The surface that this nanobody covered on its target, an S24 family peptidase from Phocaeicola, was built mainly from two stretches of loop and strand. One presented two glutamates and a tyrosine, while the other ran from an acidic loop through a cysteine and a glutamine to a hydrophobic patch.

Target sequence: MLSSESEKEEKLPSVNQTYEGAPYFNVDFIGGFDVIVNDQTRNPDFYINYPPYNQEGVVWCNLTGHSMEPEISNGDIIALREVTTPIQYLPAGEIYGIVTEEYRTVKRVRLSQKEGFVRLIPSNKSEEFCEQEIPISMILKVYAVLGSIRKFF

Starting nanobody: QVQLQESGGGLVQPGGSLRLSCAASGSTSSIVPTGWYRQAPGKQREQVATIFRKGVINYADSVKGRFTISRDNAKNTVYLQMNSLKPEDTAVYYCNAVSRTRGGGIENSWGQGTQVTVSS

Computed backbone of the complex, before any changes:
């Protein structure tokens, strides 16, 4: 293997400032994406260079499940950015990745009429998908879902 | 794959009681039964009662004070004690769990449902 000087640890900021895109992790959001990204226990599998989503803090991962169809299909890749604003002050009706004490999910989110709760609203309107109402106090992390890449294979 | 088995439904007179059980099983490592939903003919499935890990419980307003949800973690089972039943409670009751499979995960899993009929 030629060591092509890949270790010429850059003296020029351009290596660190050349955008390769935002990191992609081949993990499912529902399956613990937040643990892997925050603990940096795993390197990105590759980078996705889409300038509108190359801002600091954006990461990509997989989403499985059918509850967000047809907006986000099973197996799609989603762009995420962690938000620290409390969920009750975030734009209502948008798509968020929600990490709770018990599970992780991607849904549209609105405040509930019941104080201290939010409504998790699936995009899929088939009978087996329904809203869930959960206490805000169980939410540990919130990610804005910025966009997705539809995979056909 | 997670499998959920509901039991305890049946026919009961108004004012009667039933206790529903939902046992979760399967080869997955992440089965968390979370609660009960119901669906009456021609209506959308609606949340009835949910129990969260820290003991927070959410009831639909229509059942508050009459229904009690509980969980036995050792048996991986959730229960719904339904008292003072009304004809409006007639529906198929579904257990819900959040599960993850090795193939990517299922956001929600549902049982096959158990019929509750309150004759008026």
């Amino acid at each position: 293997m030629l060591s092509s000087e890949s270790e010429k640890e850059e003296k020029l900021p351009s290596v660190n400032q050349t955008y390769e895109g935002a990191p992609y992790f081949n993990v499912d959001f529902i399956g613990g994406f937040d643990v892997i990204v925050n603990d940096q226990t795993r390197n990105p599998d590759f980078y996705i260079n889409y300038p509108p989503y190359n801002q600091e803090g954006v990461v990509w991962c997989n989403l499985t499940g059918h509850s967000m169809e047809p907006e986000i299909s099973n197996g799609d890749i989603i762009a995420l950015r962690e938000v620290t604003t409390p969920i009750q002050y975030l734009p209502a009706g948008e798509i968020y990745g929600i990490v709770t004490e018990e599970y992780r999910t991607v849904k549209r989110v609105r405040l509930s009429q019941k104080e201290g709760f939010v409504r998790l609203i699936p995009s899929n309107k088939s009978e087996e998908f329904c809203e869930q109402e959960i206490p805000i106090s169980m939410i540990l992390k919130v990610y804005a879902v910025l966009g997705s890449i539809r995979k056909f294979f | 794959q997670v499998q959920l088995q509901e039991s305890g439904g049946g026919l009961v007179q108004p004012g009667g009681s039933l206790r529903l059980s939902c046992a979760a099983s399967g080869s997955t490592s992440s089965i968390v039964p979370t609660g009960w939903y119901r669906q009456a003919p021609g209506k959308q499935r609606e949340q009835v009662a949910t129990i969260f890990r820290k003991g927070v419980i959410n009831y639909a307003d229509s059942v508050k004070g009459r229904f009690t949800i509980s969980r036995d973690n050792a048996k991986n089972t959730v229960y719904l004690q339904m008292n003072s039943l009304k004809p409006e409670d007639t529906a198929v009751y579904y257990c819900n769990a959040v599960s993850r499979t090795r193939g990517g995960g299922i956001e929600n899993s549902w049982g096959q449902g158990t019929q509750v009929t309150v004759s008026s």

Residues are numbered sequentially along each chain, not by an antibody convention. At the outset, the binder's CDR2 lay against target Glu101, Glu102 and the patch around Pro135, while its framework met target Cys130 and Gln132. All structures, and every verdict on binding, came from computation rather than measurement. Each mutant was made from the best design so far, called the parent sequence, and replaced it only when predicted to bind better.

## Y59W + N96K

Binder Tyr59 hydrogen-bonded through its backbone to target Lys114, and binder Asn96 grazed target Gln132. Versus the parent sequence, the mutant was predicted to bind worse. It could not be placed reliably on the target, so the cause remained unclear.

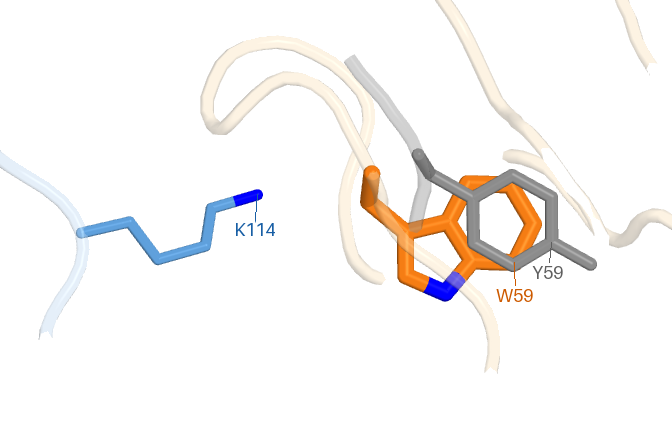
Y59W beside target Lys114, with the old side chain gray, the new one orange and the target residue blue. These views use one predicted model apiece and draw its polar contacts as dashes; the discussion ignores those that don't recur across predictions.

## F52Y + N96Y

Binder Phe52 rested on target Glu102, Ile134, Pro135 and Met138, while binder Asn96 grazed target Gln132. The mutations were about neutral for predicted affinity. The new Tyr52 kept the hydrophobic contacts and hydrogen-bonded to the backbone of target Glu133 but left Glu102, perhaps an even trade. Binder Tyr96 remained peripheral.

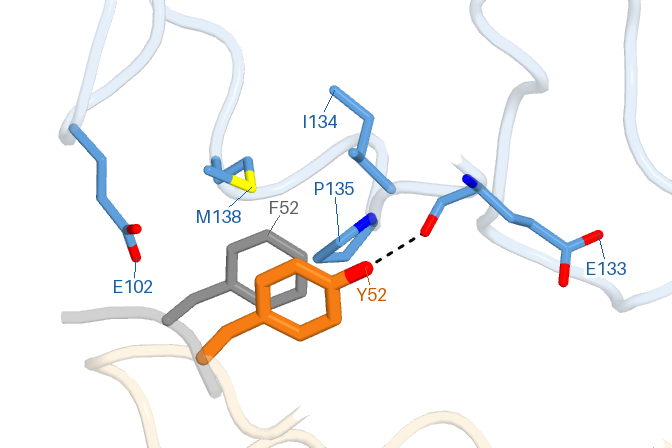
F52Y with target Glu102, Glu133, Ile134, Pro135 and Met138.

## P33N + I106V

Neither Pro33 in CDR1 nor Ile106 in CDR3 touched the target consistently. With both mutations in place, the binder was predicted to bind far more tightly, and this became the parent sequence.

Binder Val106 now lay against target Tyr103, binder Val32 met target Glu102 and Tyr103, and binder Asn33 brushed target Gln132. Elsewhere, one hydrogen bond formed and two disappeared. The loops may have settled more snugly around the target's tyrosine, though neither mutation could be credited alone.

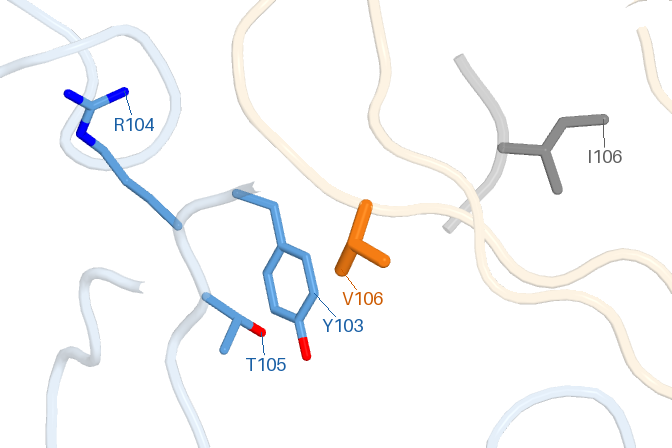
I106V with target Tyr103, Arg104 and Thr105, the old binder overlaid on the new pose.

## G105S

Gly105 in CDR3 lightly touched target Ile30, Tyr103 and Arg104. Compared with the parent sequence, G105S was predicted to bind far worse. Serine pressed against target Ile30, but binder Gly104 lost its backbone-to-backbone hydrogen bond with target Arg104. Glycine probably permitted a loop shape that a side chain disturbed.

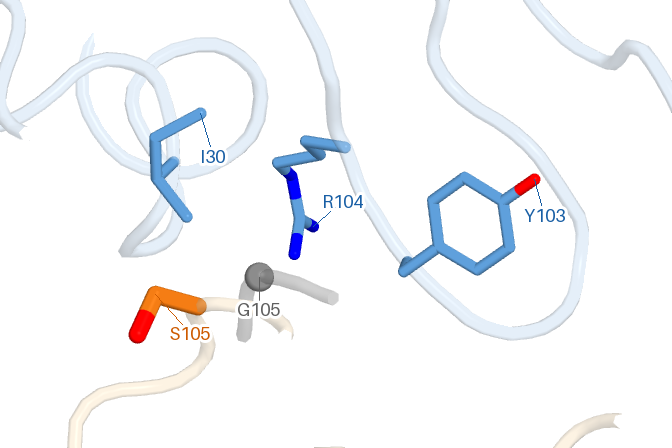
G105S with target Ile30, Tyr103 and Arg104.

## V32I + N58D

Binder Val32 contacted target Glu102 and Tyr103, while binder Asn58 lay against target Lys114 and Phe117 and hydrogen-bonded to Glu133. The mutations greatly reduced predicted affinity, leaving no dependable pose. Aspartate may have repelled target Glu133, although crowding by the isoleucine was also possible.

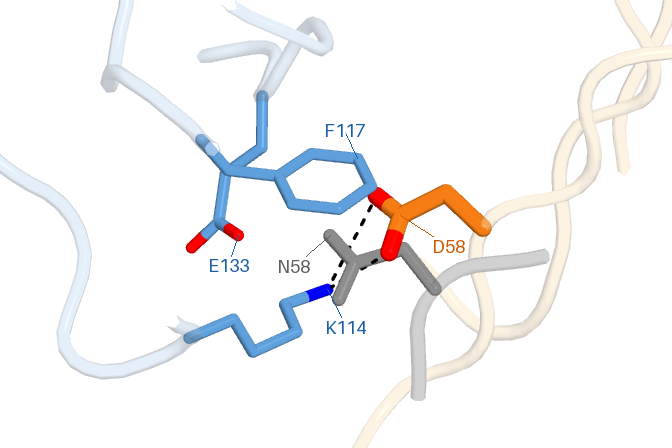
N58D with target Lys114, Phe117 and Glu133.

## V106Y + N108T

In CDR3, Val106 rested on target Tyr103 and Asn108 hydrogen-bonded to target Gln132. Once both were replaced, the binder was expected to bind far more loosely. No trustworthy complex emerged. Tyrosine may have been too bulky, or threonine too short to keep the hydrogen bond.

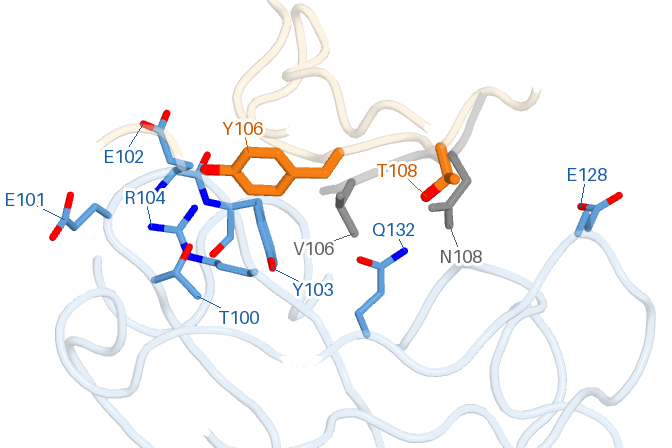
V106Y + N108T overlaid on the earlier pose, with target residues including Glu102, Tyr103 and Gln132.

## R53K

Arg53 in CDR2 formed a salt bridge with target Glu102. Versus the parent sequence, R53K was predicted to bind about equally well. Lysine lay against the same glutamate and preserved the bridge, suggesting that the charge mattered more than the group carrying it.

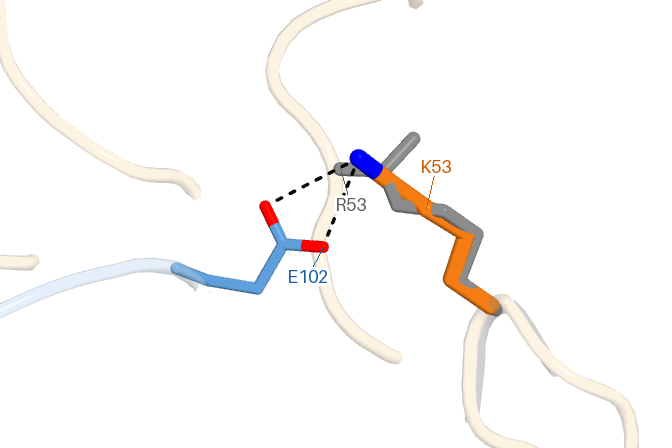
R53K beside target Glu102.

## K54H + I57R

In CDR2, Lys54 made a salt bridge with target Glu101, and Ile57 skimmed target Phe117. The mutations reduced predicted affinity. Histidine lost the bridge and only brushed target Pro135, while arginine stayed marginal at target Phe117. Histidine is mostly uncharged at neutral pH, a plausible cause, though the two mutations were not separated.

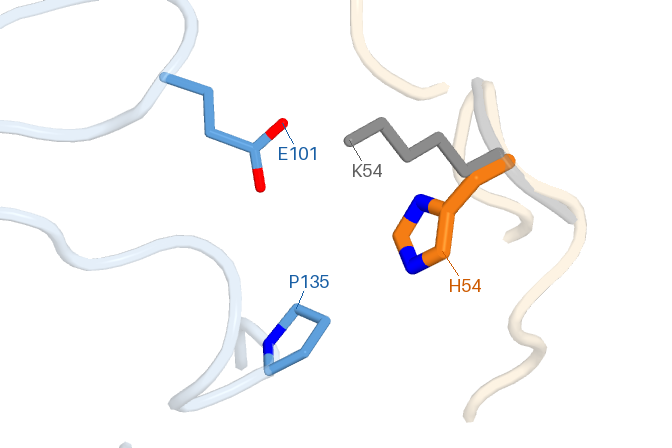
K54H with target Glu101 and Pro135.

## T34M

Thr34 in CDR1 had no lasting contact with the target. Carrying T34M, the binder was predicted to bind much as before. Methionine did not engage the target either, which probably explained the indifference.

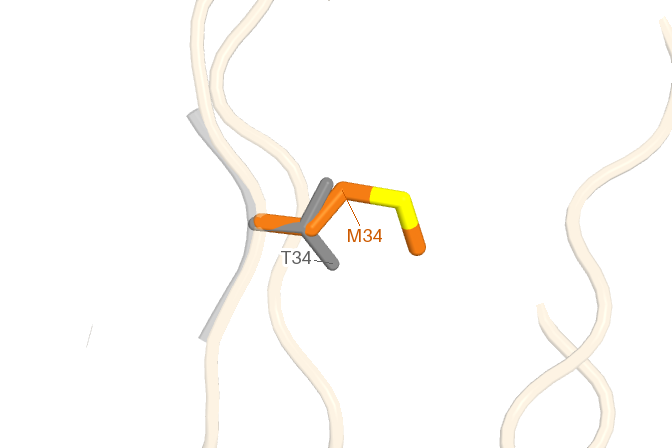
T34M, with no target residue near enough to be drawn.

## N33D

Binder Asn33 made only glancing contact with target Gln132. Relative to the parent sequence, N33D was predicted to bind far worse. The pose shifted, and aspartate found no stable partner. Binder Tyr37 lost its hydrogen bonds to target Gln132 and the Glu131 backbone, and binder Asn58 parted from target Lys114. Since the side chain hardly changed in size, its negative charge was probably unwelcome near this acidic surface.

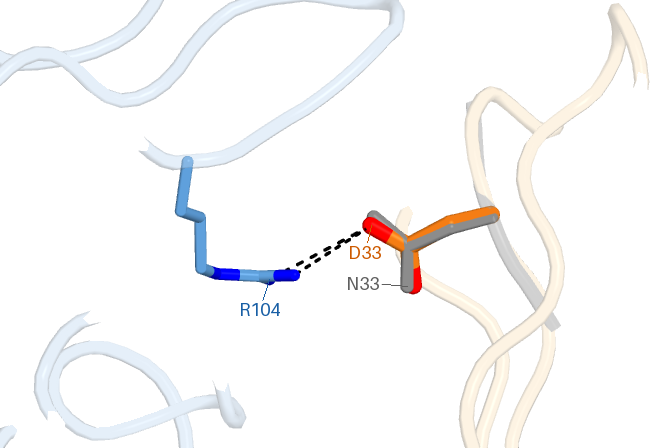
N33D with target Arg104, the old binder overlaid on the new pose.

## N108Y

Binder Asn108 hydrogen-bonded to target Gln132. The N108Y mutation enhanced predicted affinity and was carried forward. Tyrosine lay against target Phe129 and Gln132, and binder Arg100 gained contact with target Glu102. Burying a broad ring apparently repaid the loss of a hydrogen bond that had to compete with water.

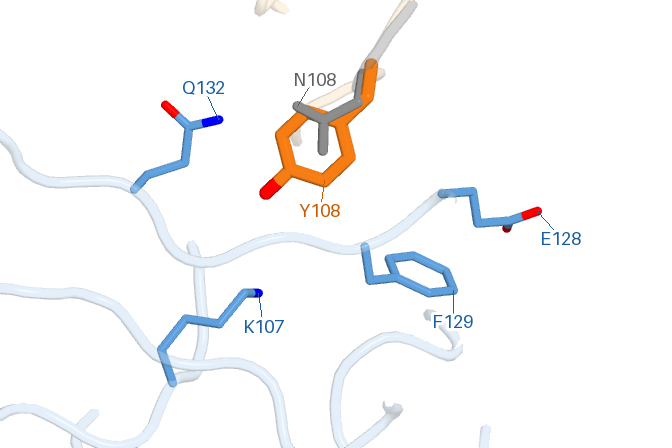
N108Y with target Lys107, Glu128, Phe129 and Gln132.

## R53K in the Tyr108 background

Binder Arg53 still paired with target Glu102. With lysine in its place, the binder was again predicted to bind about as before, and arginine stayed. Lysine touched the glutamate and kept the salt bridge, supporting the idea that either cation served.

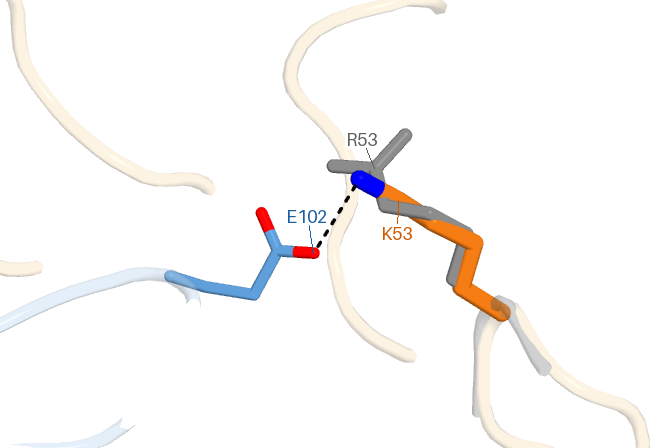
R53K next to target Glu102.

## V98A

Val98 in CDR3 only skimmed target Tyr103 and Gln132. Versus the parent sequence, V98A was predicted to bind better, and it was retained. Alanine merely grazed target Gln132, while binder Tyr37 lost its contact with target Cys130 and its hydrogen bond to the Glu131 backbone. These contacts did not explain the gain, although a smaller residue might have given its neighbours room.

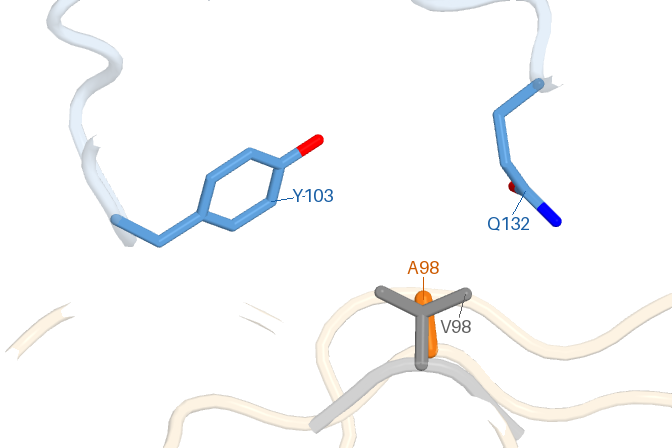
V98A with target Tyr103 and Gln132.

## G105M

Binder Gly105 still sat lightly against target Ile30, Tyr103 and Arg104. The G105M mutation sharply reduced predicted affinity and gave no reliable pose. Together with the serine result, this suggested that the loop needed glycine's smallness or backbone freedom.

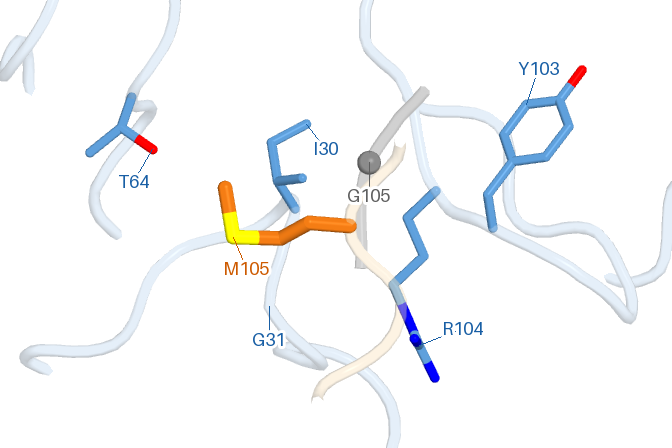
G105M with target Ile30, Gly31, Thr64, Tyr103 and Arg104.

## R100E + Y108Q

Binder Arg100 lay against target Glu102 in a salt bridge, and binder Tyr108 now covered target Cys130 and Gln132. Once both were replaced, the binder was expected to bind far more loosely. Its placement became uncertain. Charge reversal probably turned attraction into repulsion, but removal of the ring could also have contributed.

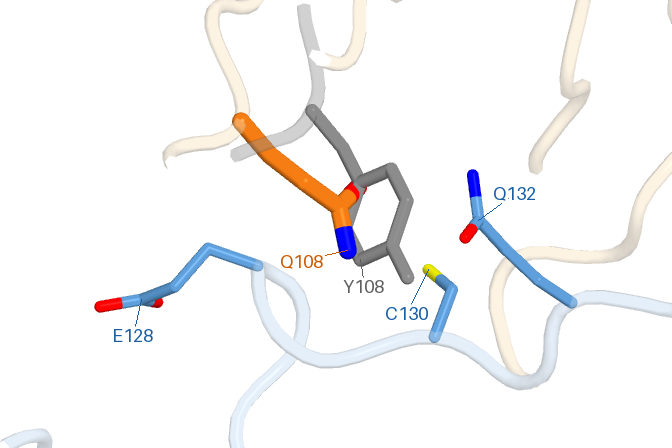
Y108Q with target Glu128, Cys130 and Gln132.

## N33R

By now, binder Asn33 hydrogen-bonded to target Gln132. Compared with the parent sequence, N33R was predicted to bind far worse. Arginine kept that bond, and binder Tyr37 recovered its earlier contacts. However, binder Asn96 lost its own hydrogen bond to target Gln132, and binder Tyr108 left target Cys130. The long side chain seemingly unsettled its neighbours, despite a charge that complemented the surface.

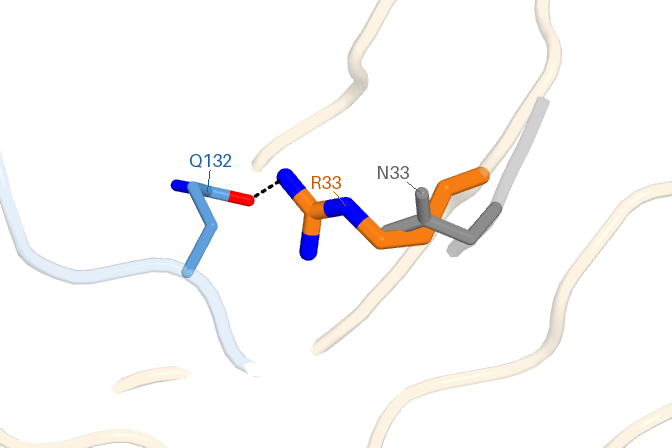
N33R beside target Gln132.

## V106I + Y108N

Binder Val106 rested on target Tyr103, and binder Tyr108 on target Cys130 and Gln132. Restoring both starting residues reduced predicted affinity. Isoleucine still met target Tyr103, asparagine hydrogen-bonded to target Gln132, and binder Lys54 lost its packing against target Glu101. Given the earlier N108Y result, the missing ring was the likelier cause.

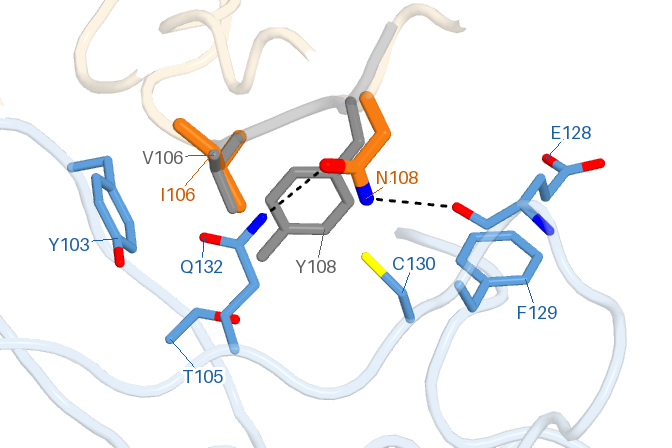
V106I + Y108N with target residues including Tyr103, Phe129, Cys130 and Gln132.

## The resulting binder

The best design carried P33N + V98A + I106V + N108Y. It was predicted to bind far better than the starting nanobody, and its interface was modelled with confidence.

Final sequence: QVQLQESGGGLVQPGGSLRLSCAASGSTSSIVNTGWYRQAPGKQREQVATIFRKGVINYADSVKGRFTISRDNAKNTVYLQMNSLKPEDTAVYYCNAASRTRGGGVEYSWGQGTQVTVSS

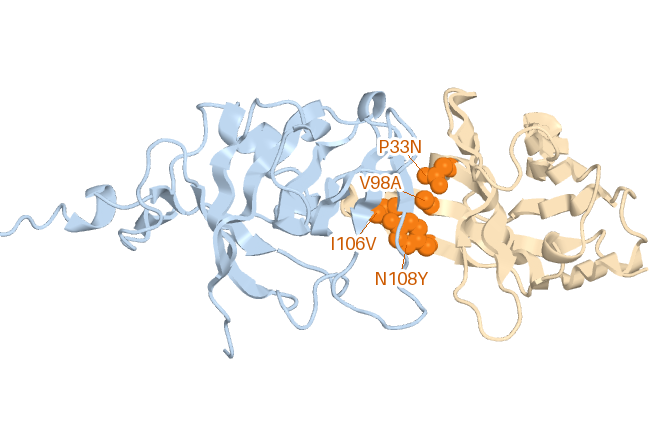
The final complex, with the target pale blue, the binder pale orange and the side chains that differ from the start as orange spheres.

The predictions favored positive charges at binder positions 53, 54 and 100, facing target Glu101 and Glu102, with arginine or lysine serving at 53. They also favored an aromatic ring at binder position 108, over target Cys130 and Gln132, and a small residue at binder position 98. Neutral polar groups suited target Gln132, which hydrogen-bonded to binder Asn33, Tyr37 and Asn96.

Nonpolar contacts completed the modelled interface, although their separate contributions were not established. Binder Val32 and Val106 met target Tyr103, binder Phe52 and Val56 covered the patch around target Pro135, and binder Trp110 lay on target Cys130.

The predictions argued most directly against replacing binder Gly105 or putting a charged residue of either sign at binder position 33. On the weaker evidence of paired mutations, they also discouraged acidic residues at binder positions 58 and 100, loss of the charge at 54, and a bulky ring at 106.